# Reviewing a minibinder for a DUF4136 domain-containing protein

A tyrosine projects from one β-strand of the target, a DUF4136 domain-containing protein from the Chryseobacterium group. The binding site around it includes a serine-rich sheet, neighbouring loops and a leucine-rich N-terminal helix. The binder has 92 residues in three helices.

Target sequence: MNKLRQLIPILVLLLVTSCNAHKKYSDFDYSYSRSGGFAPIYENFLIKGTDAHYSFEGQGRKVRKDYKLSAAEIQVLEDALAASNFRMIQEDRKKLYDNITTSIVVKKGANAASKSDASFIMPADQHRWNQVVKAFEALIASKTNGTVAR

Starting binder: SEEDEDNEEVFKVVEAFLKLMKKRLEKGEPVSSLQERFYIHLKRLYDMYKENAEKNKDDPEIKKKLLKIFADQMLGLAKFFAREWIYVDKKQ

Here is the predicted structure of the unmutated complex.
Amino acid sequence: MNKLRQLIPILVLLLVTSCNAHKKYSDFDYSYSRSGGFAPIYENFLIKGTDAHYSFEGQGRKVRKDYKLSAAEIQVLEDALAASNFRMIQEDRKKLYDNITTSIVVKKGANAASKSDASFIMPADQHRWNQVVKAFEALIASKTNGTVAR
Amino acid sequence: SEEDEDNEEVFKVVEAFLKLMKKRLEKGEPVSSLQERFYIHLKRLYDMYKENAEKNKDDPEIKKKLLKIFADQMLGLAKFFAREWIYVDKKQ
Repeated sequence: MNKLRQLIPILVLLLVTSCNAHKKYSDFDYSYSRSGGFAPIYENFLIKGTDAHYSFEGQGRKVRKDYKLSAAEIQVLEDALAASNFRMIQEDRKKLYDNITTSIVVKKGANAASKSDASFIMPADQHRWNQVVKAFEALIASKTNGTVAR
Repeated sequence: SEEDEDNEEVFKVVEAFLKLMKKRLEKGEPVSSLQERFYIHLKRLYDMYKENAEKNKDDPEIKKKLLKIFADQMLGLAKFFAREWIYVDKKQ
């Protein structure tokens, strides 16, 4: 039996749920995700209010866990987004990055934007992108006590 | 082979899904954060396949291998997001 046919019902499921996007899934304030690599990994860090959902799968590991965030921890993310001028970070769009890519979606506040390094980041914006990524990674490491290999 | 035909069919379904999601995003239709993230990562895998297949268009055996590799990765990604969706749905 070809396991790849399992993709079809999964795609249908993910497509159908868009009818409820406003009610169930449209309102995470901050979302950080990674995927890719030859031995692929998948990682989500999804924040709504003070609730954070973390998940990681790949390379023999599978983690799914919830955390509470303090107002100070959320403020650190907002400060990093503002300091980096997150909305103005430009993706290169000229080529495809063939390793693990990082995607950050912000839907709350003045720094709302969706950015990804899947097409690389423009060189002039690379250090600002790195600053935002490091802020999310530091928060993840803090909440997971560094037990998730990254 | 039967596996090759299934892989081709899977990719046609992926193409249709990506076109529908692109259309929704362009029209400003509501999508969840999970759907948006899944689309971003799935589109990346599809684009990588297309780029590699074009580079190797004169070698049908390499193209078949690429199809299987990227289809496997798309399935892994989809399974991850399906599990995420189930988890998040239970929390609401």

Each mutant is compared with the baseline, the best design up to that point. All structures are computed, and every gain, loss or neutral result is an estimate rather than a measurement.

## 1. R44K

R44K, in binder helix 2, is predicted to be beneficial. Arginine hydrogen-bonds to the backbone of target Ser35, Tyr97 and Asn99. Lysine gives up Ser35, keeps the other bonds and adds one to target Thr101, so its compact amine may fit this loop better. Contacts shift elsewhere too, with binder Asp89 leaving target Tyr25. Lys44 is carried forward.

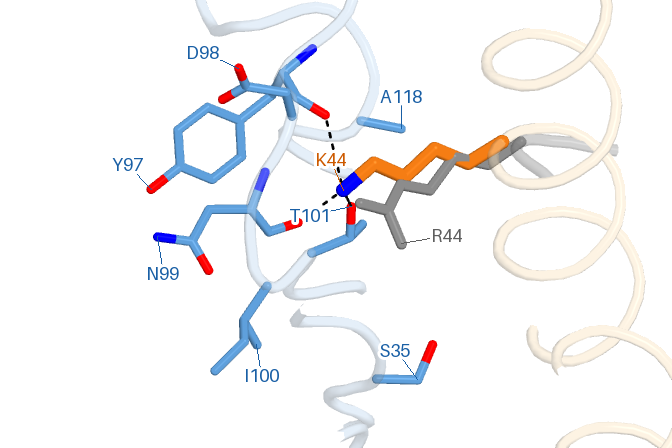
R44K beside target Ser35, Tyr97, Asn99 and Thr101, with the old side chain gray, the new one orange and target residues blue. Here and below, any dashes link polar atoms that lie close in one sampled model; the text counts only contacts that most of the models share.

## 2. V13L

In helix 1, V13L makes no appreciable difference in silico. Valine rests against target Ile8, while leucine also reaches Leu4, Leu7 and Leu11 on the same helix. The wider hydrophobic contact looks suitable but brings no advantage, and the baseline keeps valine.

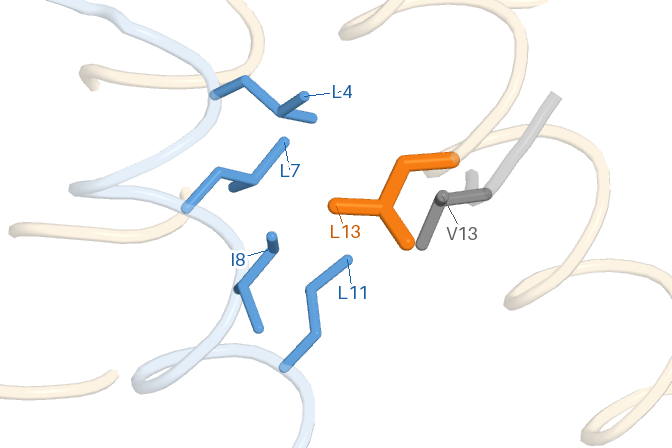
V13L with target Leu4, Leu7, Ile8 and Leu11.

## 3. V31D

The loop substitution V31D is predicted to be neutral. The valine backbone hydrogen-bonds to target Lys107, whereas aspartate only grazes that residue. Placing an acid near a lysine does not produce a salt bridge here.

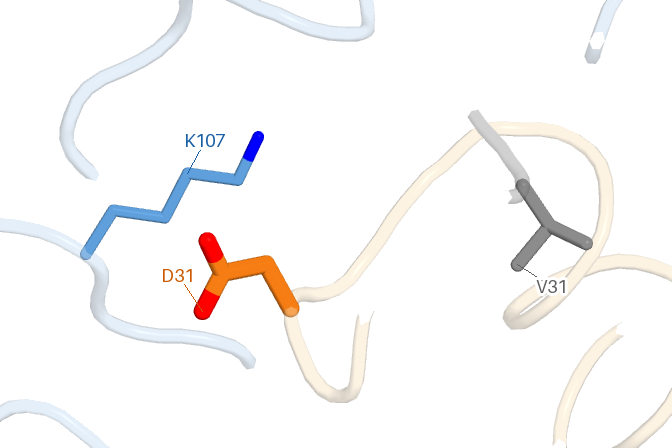
V31D near target Lys107, with the old binder overlaid on the new pose.

## 4. E9N

With E9N in helix 1, the modelled interaction is about as strong as before. Glutamate has no consistent partner in the baseline, and asparagine settles against target Leu4. A small polar amide probably gains little from touching a leucine.

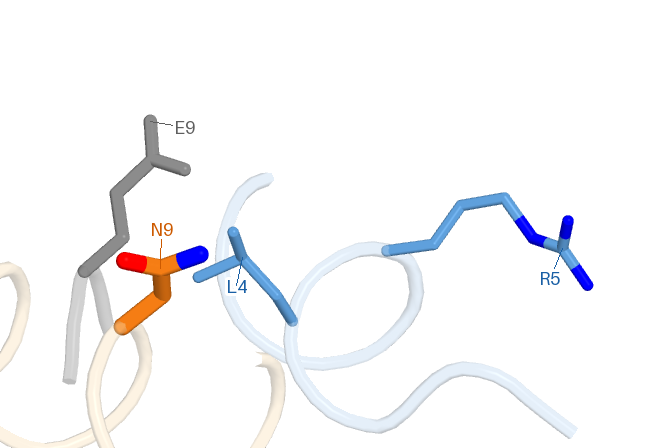
E9N alongside target Leu4 and Arg5.

## 5. V14R

V14R, also in helix 1, yields neither a predicted gain nor a loss. Valine lies at the fringe of target Leu7 and Leu11, and arginine finds no lasting contact. This marginal role may explain why a long, charged side chain is tolerated.

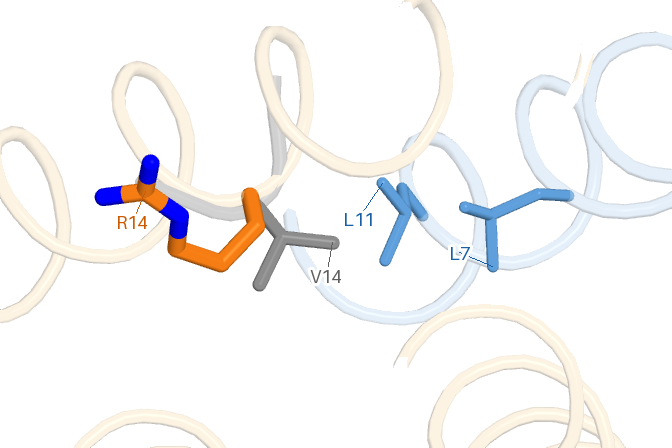
V14R with target Leu7 and Leu11.

## 6. M74I

The helix 3 mutant M74I performs like the baseline in silico. Methionine only brushes target Leu7, and the branched isoleucine sits more fully against it. Elsewhere, hydrogen bonds from binder Val31 and Ser33 are lost or rearranged, possibly offsetting any local benefit.

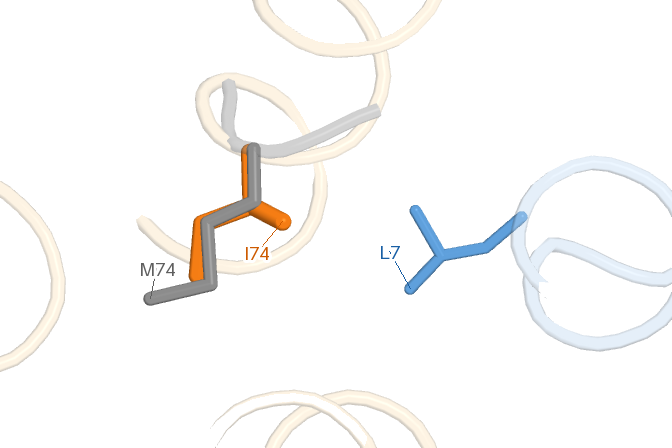
M74I next to target Leu7.

## 7. L77E

L77E, in helix 3, brings a large predicted gain. Leucine lies against target Tyr42, while glutamate hydrogen-bonds to target Ser35. A carboxylate plausibly suits this polar stretch of sheet because it can accept a bond from the serine hydroxyl, which leucine cannot.

Other changes may contribute: binder Phe17 reaches target Leu14, and binder Arg24 bonds to the backbone of target Leu14 and Thr17. Glu77 joins Lys44 in the baseline.

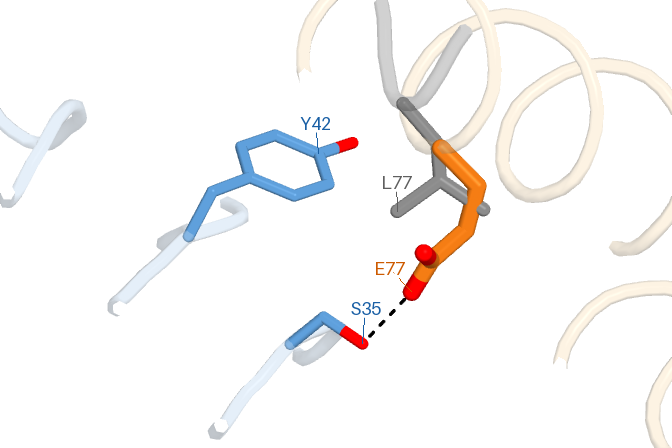
L77E with target Ser35 and Tyr42.

## 8. M48V

The modelled interface deteriorates with M48V in helix 2. Methionine spans target Leu96 and Ala118, but valine meets Asp98 instead. The shorter side chain apparently cannot reach the nonpolar partners and is left beside a charged one. Met48 stays.

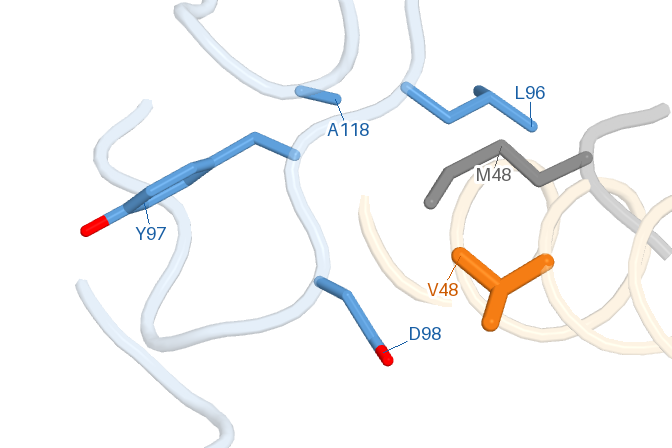
M48V among target Leu96, Tyr97, Asp98 and Ala118.

## 9. F81W

F81W, in helix 3, underperforms in silico. Phenylalanine contacts Leu14 on the target helix, whereas tryptophan lies against Ser33 and Asn44 on the target sheet. The larger ring seems to trade a well-matched hydrophobic partner for polar ones, with no hydrogen bond in return.

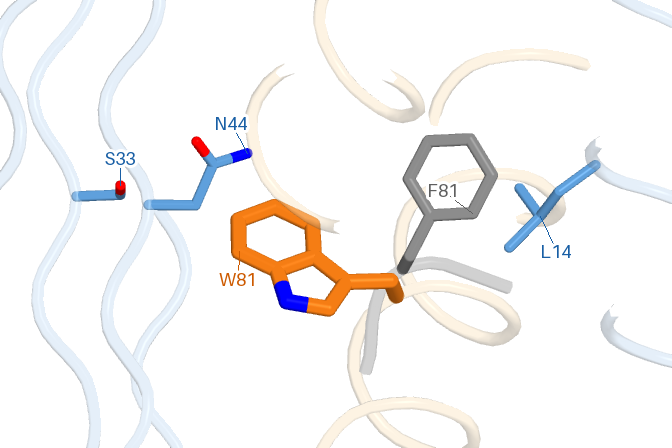
F81W with target Leu14, Ser33 and Asn44.

## 10. N52S

Shortening a helix 2 side chain through N52S has no clear predicted effect. Asparagine makes only glancing contact with target Leu96, and serine has no stable partner. The position appears to lie outside the working interface.

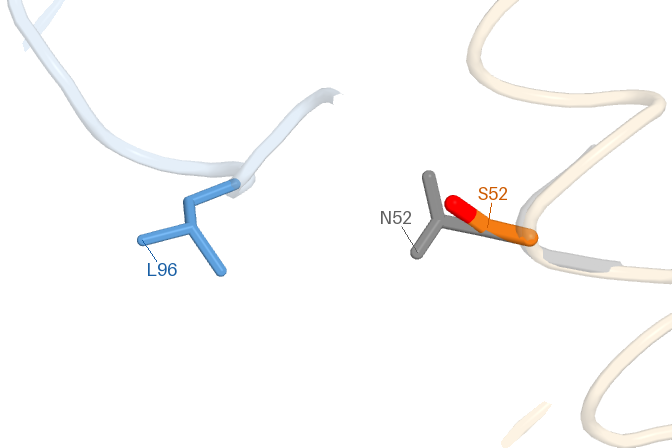
N52S near target Leu96.

## 11. G76W

G76W, in helix 3, makes the modelled interaction much weaker. Glycine scarcely meets target Tyr42, and tryptophan presses against it. Meanwhile, binder Phe80 loses target Glu43 and binder Leu34 loses target Phe28. The added aromatic contact does not explain such a large loss, but the bulky ring may keep the helix from seating closely on the sheet.

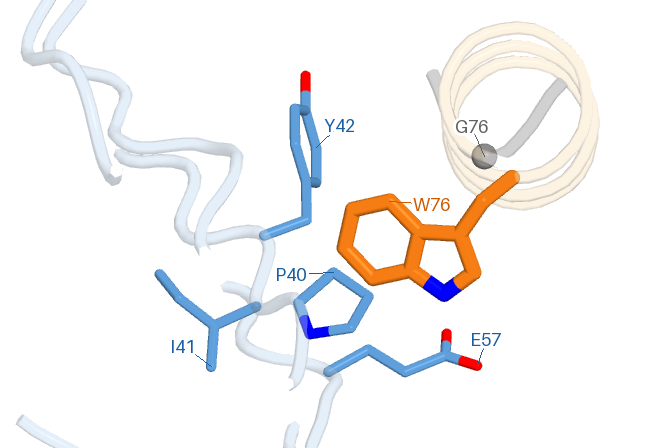
G76W with target Pro40, Ile41, Tyr42 and Glu57.

## 12. E51K

The charge reversal E51K, in helix 2, is predicted to be neutral. Glutamate skims target Arg93, while lysine leans on target Leu96, presumably through its aliphatic stem. Binder Arg24 loses its bonds to target Leu14 and Thr17 at no net cost, which suggests they are not the main source of the L77E gain.

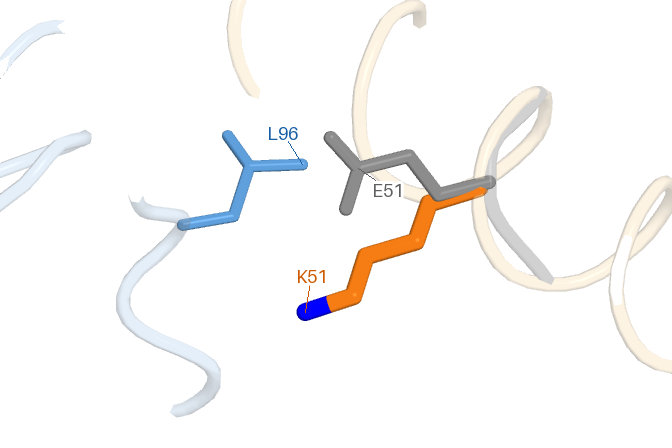
E51K beside target Leu96, with the old binder superimposed on the new pose.

## 13. L75Y

The modelled interface holds level with L75Y in helix 3. Leucine touches target Lys3, Gln6 and Leu7. Tyrosine lets go of Leu7 and adds a hydrogen bond to Gln6, while binder Glu3 and Asp6 lose contacts with target Lys3. These changes may roughly cancel.

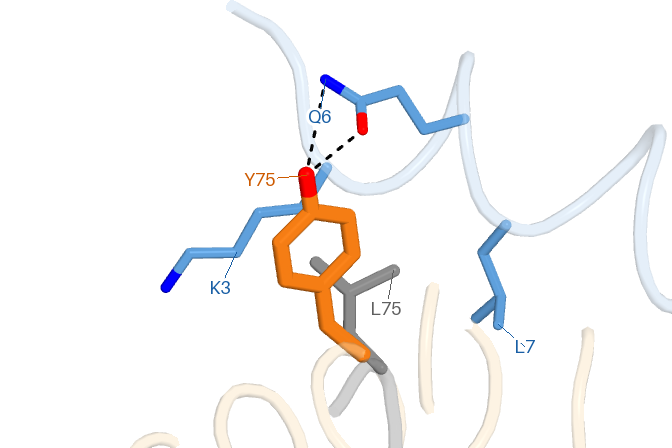
L75Y with target Lys3, Gln6 and Leu7.

## 14. E3I

E3I, at the start of helix 1, matches the baseline in silico. Glutamate forms a salt bridge with target Lys3, and isoleucine makes no persistent contact. An ion pair so near the chain ends is probably exposed and mobile, and therefore worth little.

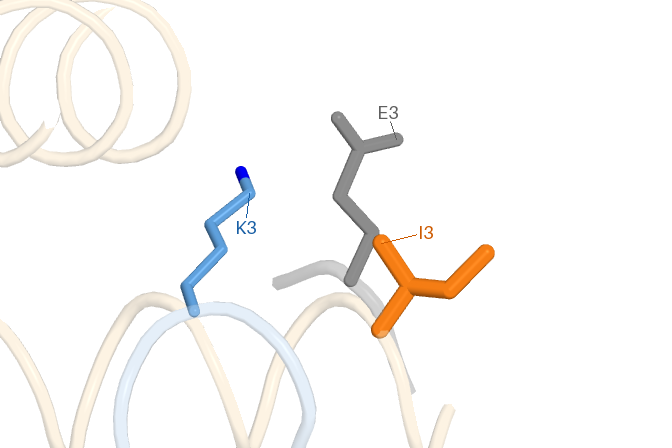
E3I near target Lys3.

## 15. L20I

L20I leaves the predicted strength essentially unchanged. Both isomers contact target Leu15 from helix 1, so a hydrophobic side chain of this size seems sufficient, wherever it branches.

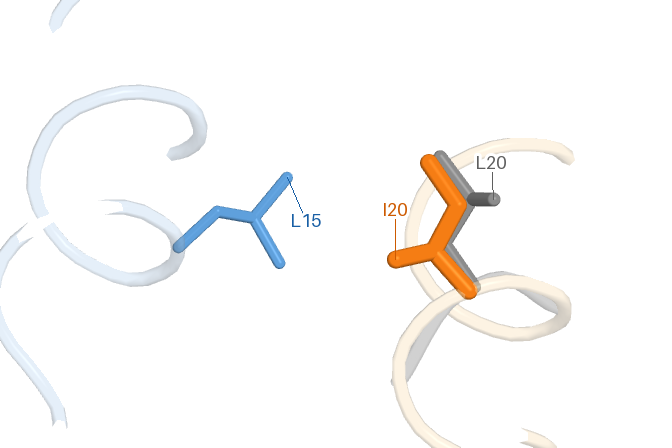
L20I beside target Leu15.

## 16. V88L

Near the end of helix 3, V88L is computed to be neutral. Valine touches target Tyr25 and His53, and leucine extends that contact to Phe28. Binder Trp85, however, loses target Leu14, so the extra bulk may simply redistribute the packing.

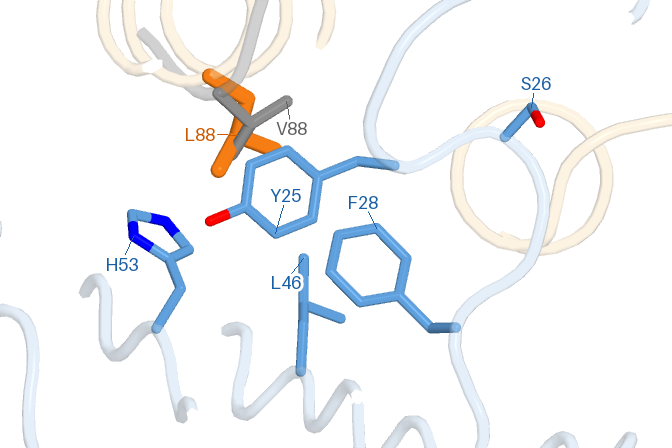
V88L with target Tyr25, Phe28 and His53.

## 17. R37L

R37L, in helix 2, outperforms the baseline in silico. Arginine hydrogen-bonds to target Ser31 and Asn44 and touches Val105. Leucine forgoes those bonds and lies across target Ser33, Ser103 and Val105. These small side chains may offer a shallow surface that leucine covers without the cost of burying a charge.

The neighbouring binder Glu36 also gains contact with target Val105 and a hydrogen bond to target Ser114. Leu37 is carried forward.

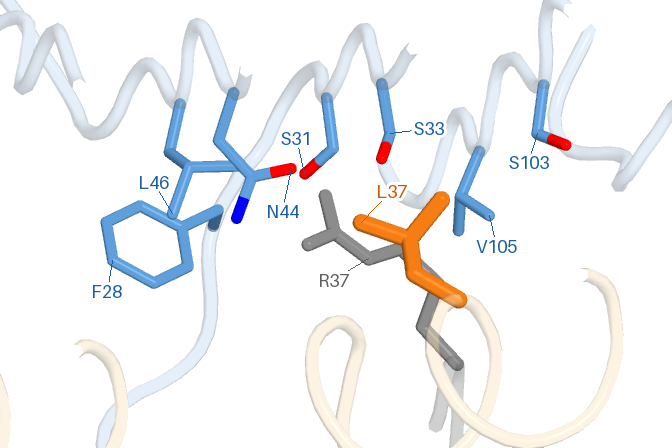
R37L among target Ser31, Ser33, Asn44, Ser103 and Val105.

## 18. V10Q

V10Q, in helix 1, is predicted to be deleterious. Valine sits against target Lys3 and Leu7, whereas glutamine keeps only Leu7. Binder Met21 also loses target Leu15. A longer, polar side chain probably disturbs the hydrophobic pairing of the two helices, and valine is retained.

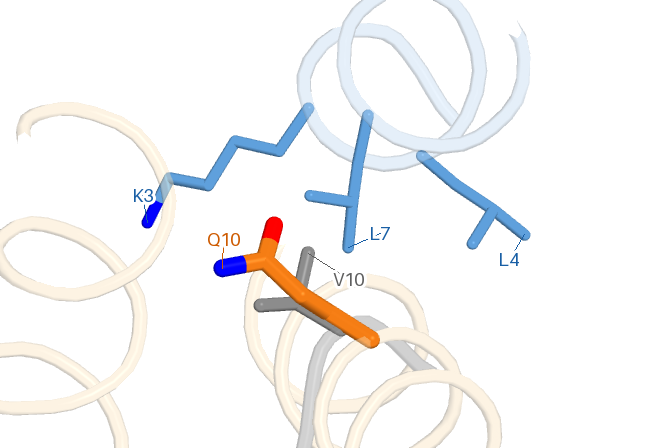
V10Q with target Lys3, Leu4 and Leu7.

## The resulting design

The best design combines R37L, R44K and L77E. It far outperforms the starting binder in silico, and its interface is predicted with confidence.

Final binder: SEEDEDNEEVFKVVEAFLKLMKKRLEKGEPVSSLQELFYIHLKKLYDMYKENAEKNKDDPEIKKKLLKIFADQMLGEAKFFAREWIYVDKKQ

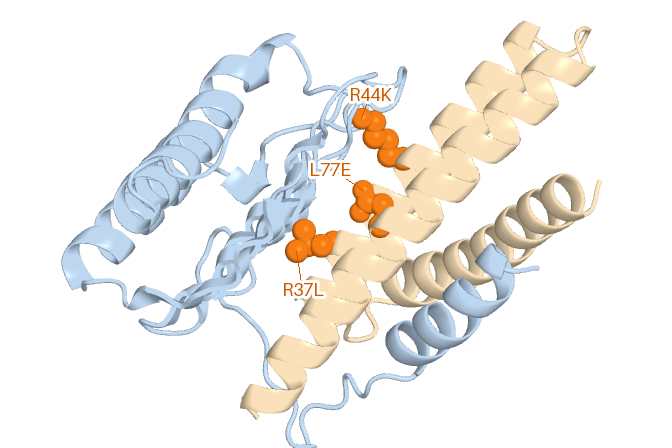
The whole final complex, with the target pale blue, the binder pale orange and side chains that differ from the start as orange spheres.

## What this target wants from a binder

Against the target sheet, the predictions favor leucine at binder position 37, over target Ser103 and Val105, and glutamate at 77, within reach of target Ser35. At the target loop from Leu96 to Asn99, they favor lysine at binder position 44 to bond with the backbone and a long nonpolar side chain at 48. Facing the target helix, they favor a compact hydrophobic residue at 10 and phenylalanine at 81.

The final model also has contacts that no substitution tests. Binder Phe17, Phe38 and Trp85 cover the target's helical leucines, binder Phe80 lies against target Tyr42, and binder His41 and Glu84 hydrogen-bond to the sheet. These are reasonable to preserve.

The predictions argue most strongly against tryptophan in place of binder Gly76, and also against a larger ring at 81, a short branched residue at 48 and a polar one at 10. Extra contacts at binder positions 13 and 88 bring no predicted benefit, so matching the local size and chemistry appears to matter more than touching more of the target.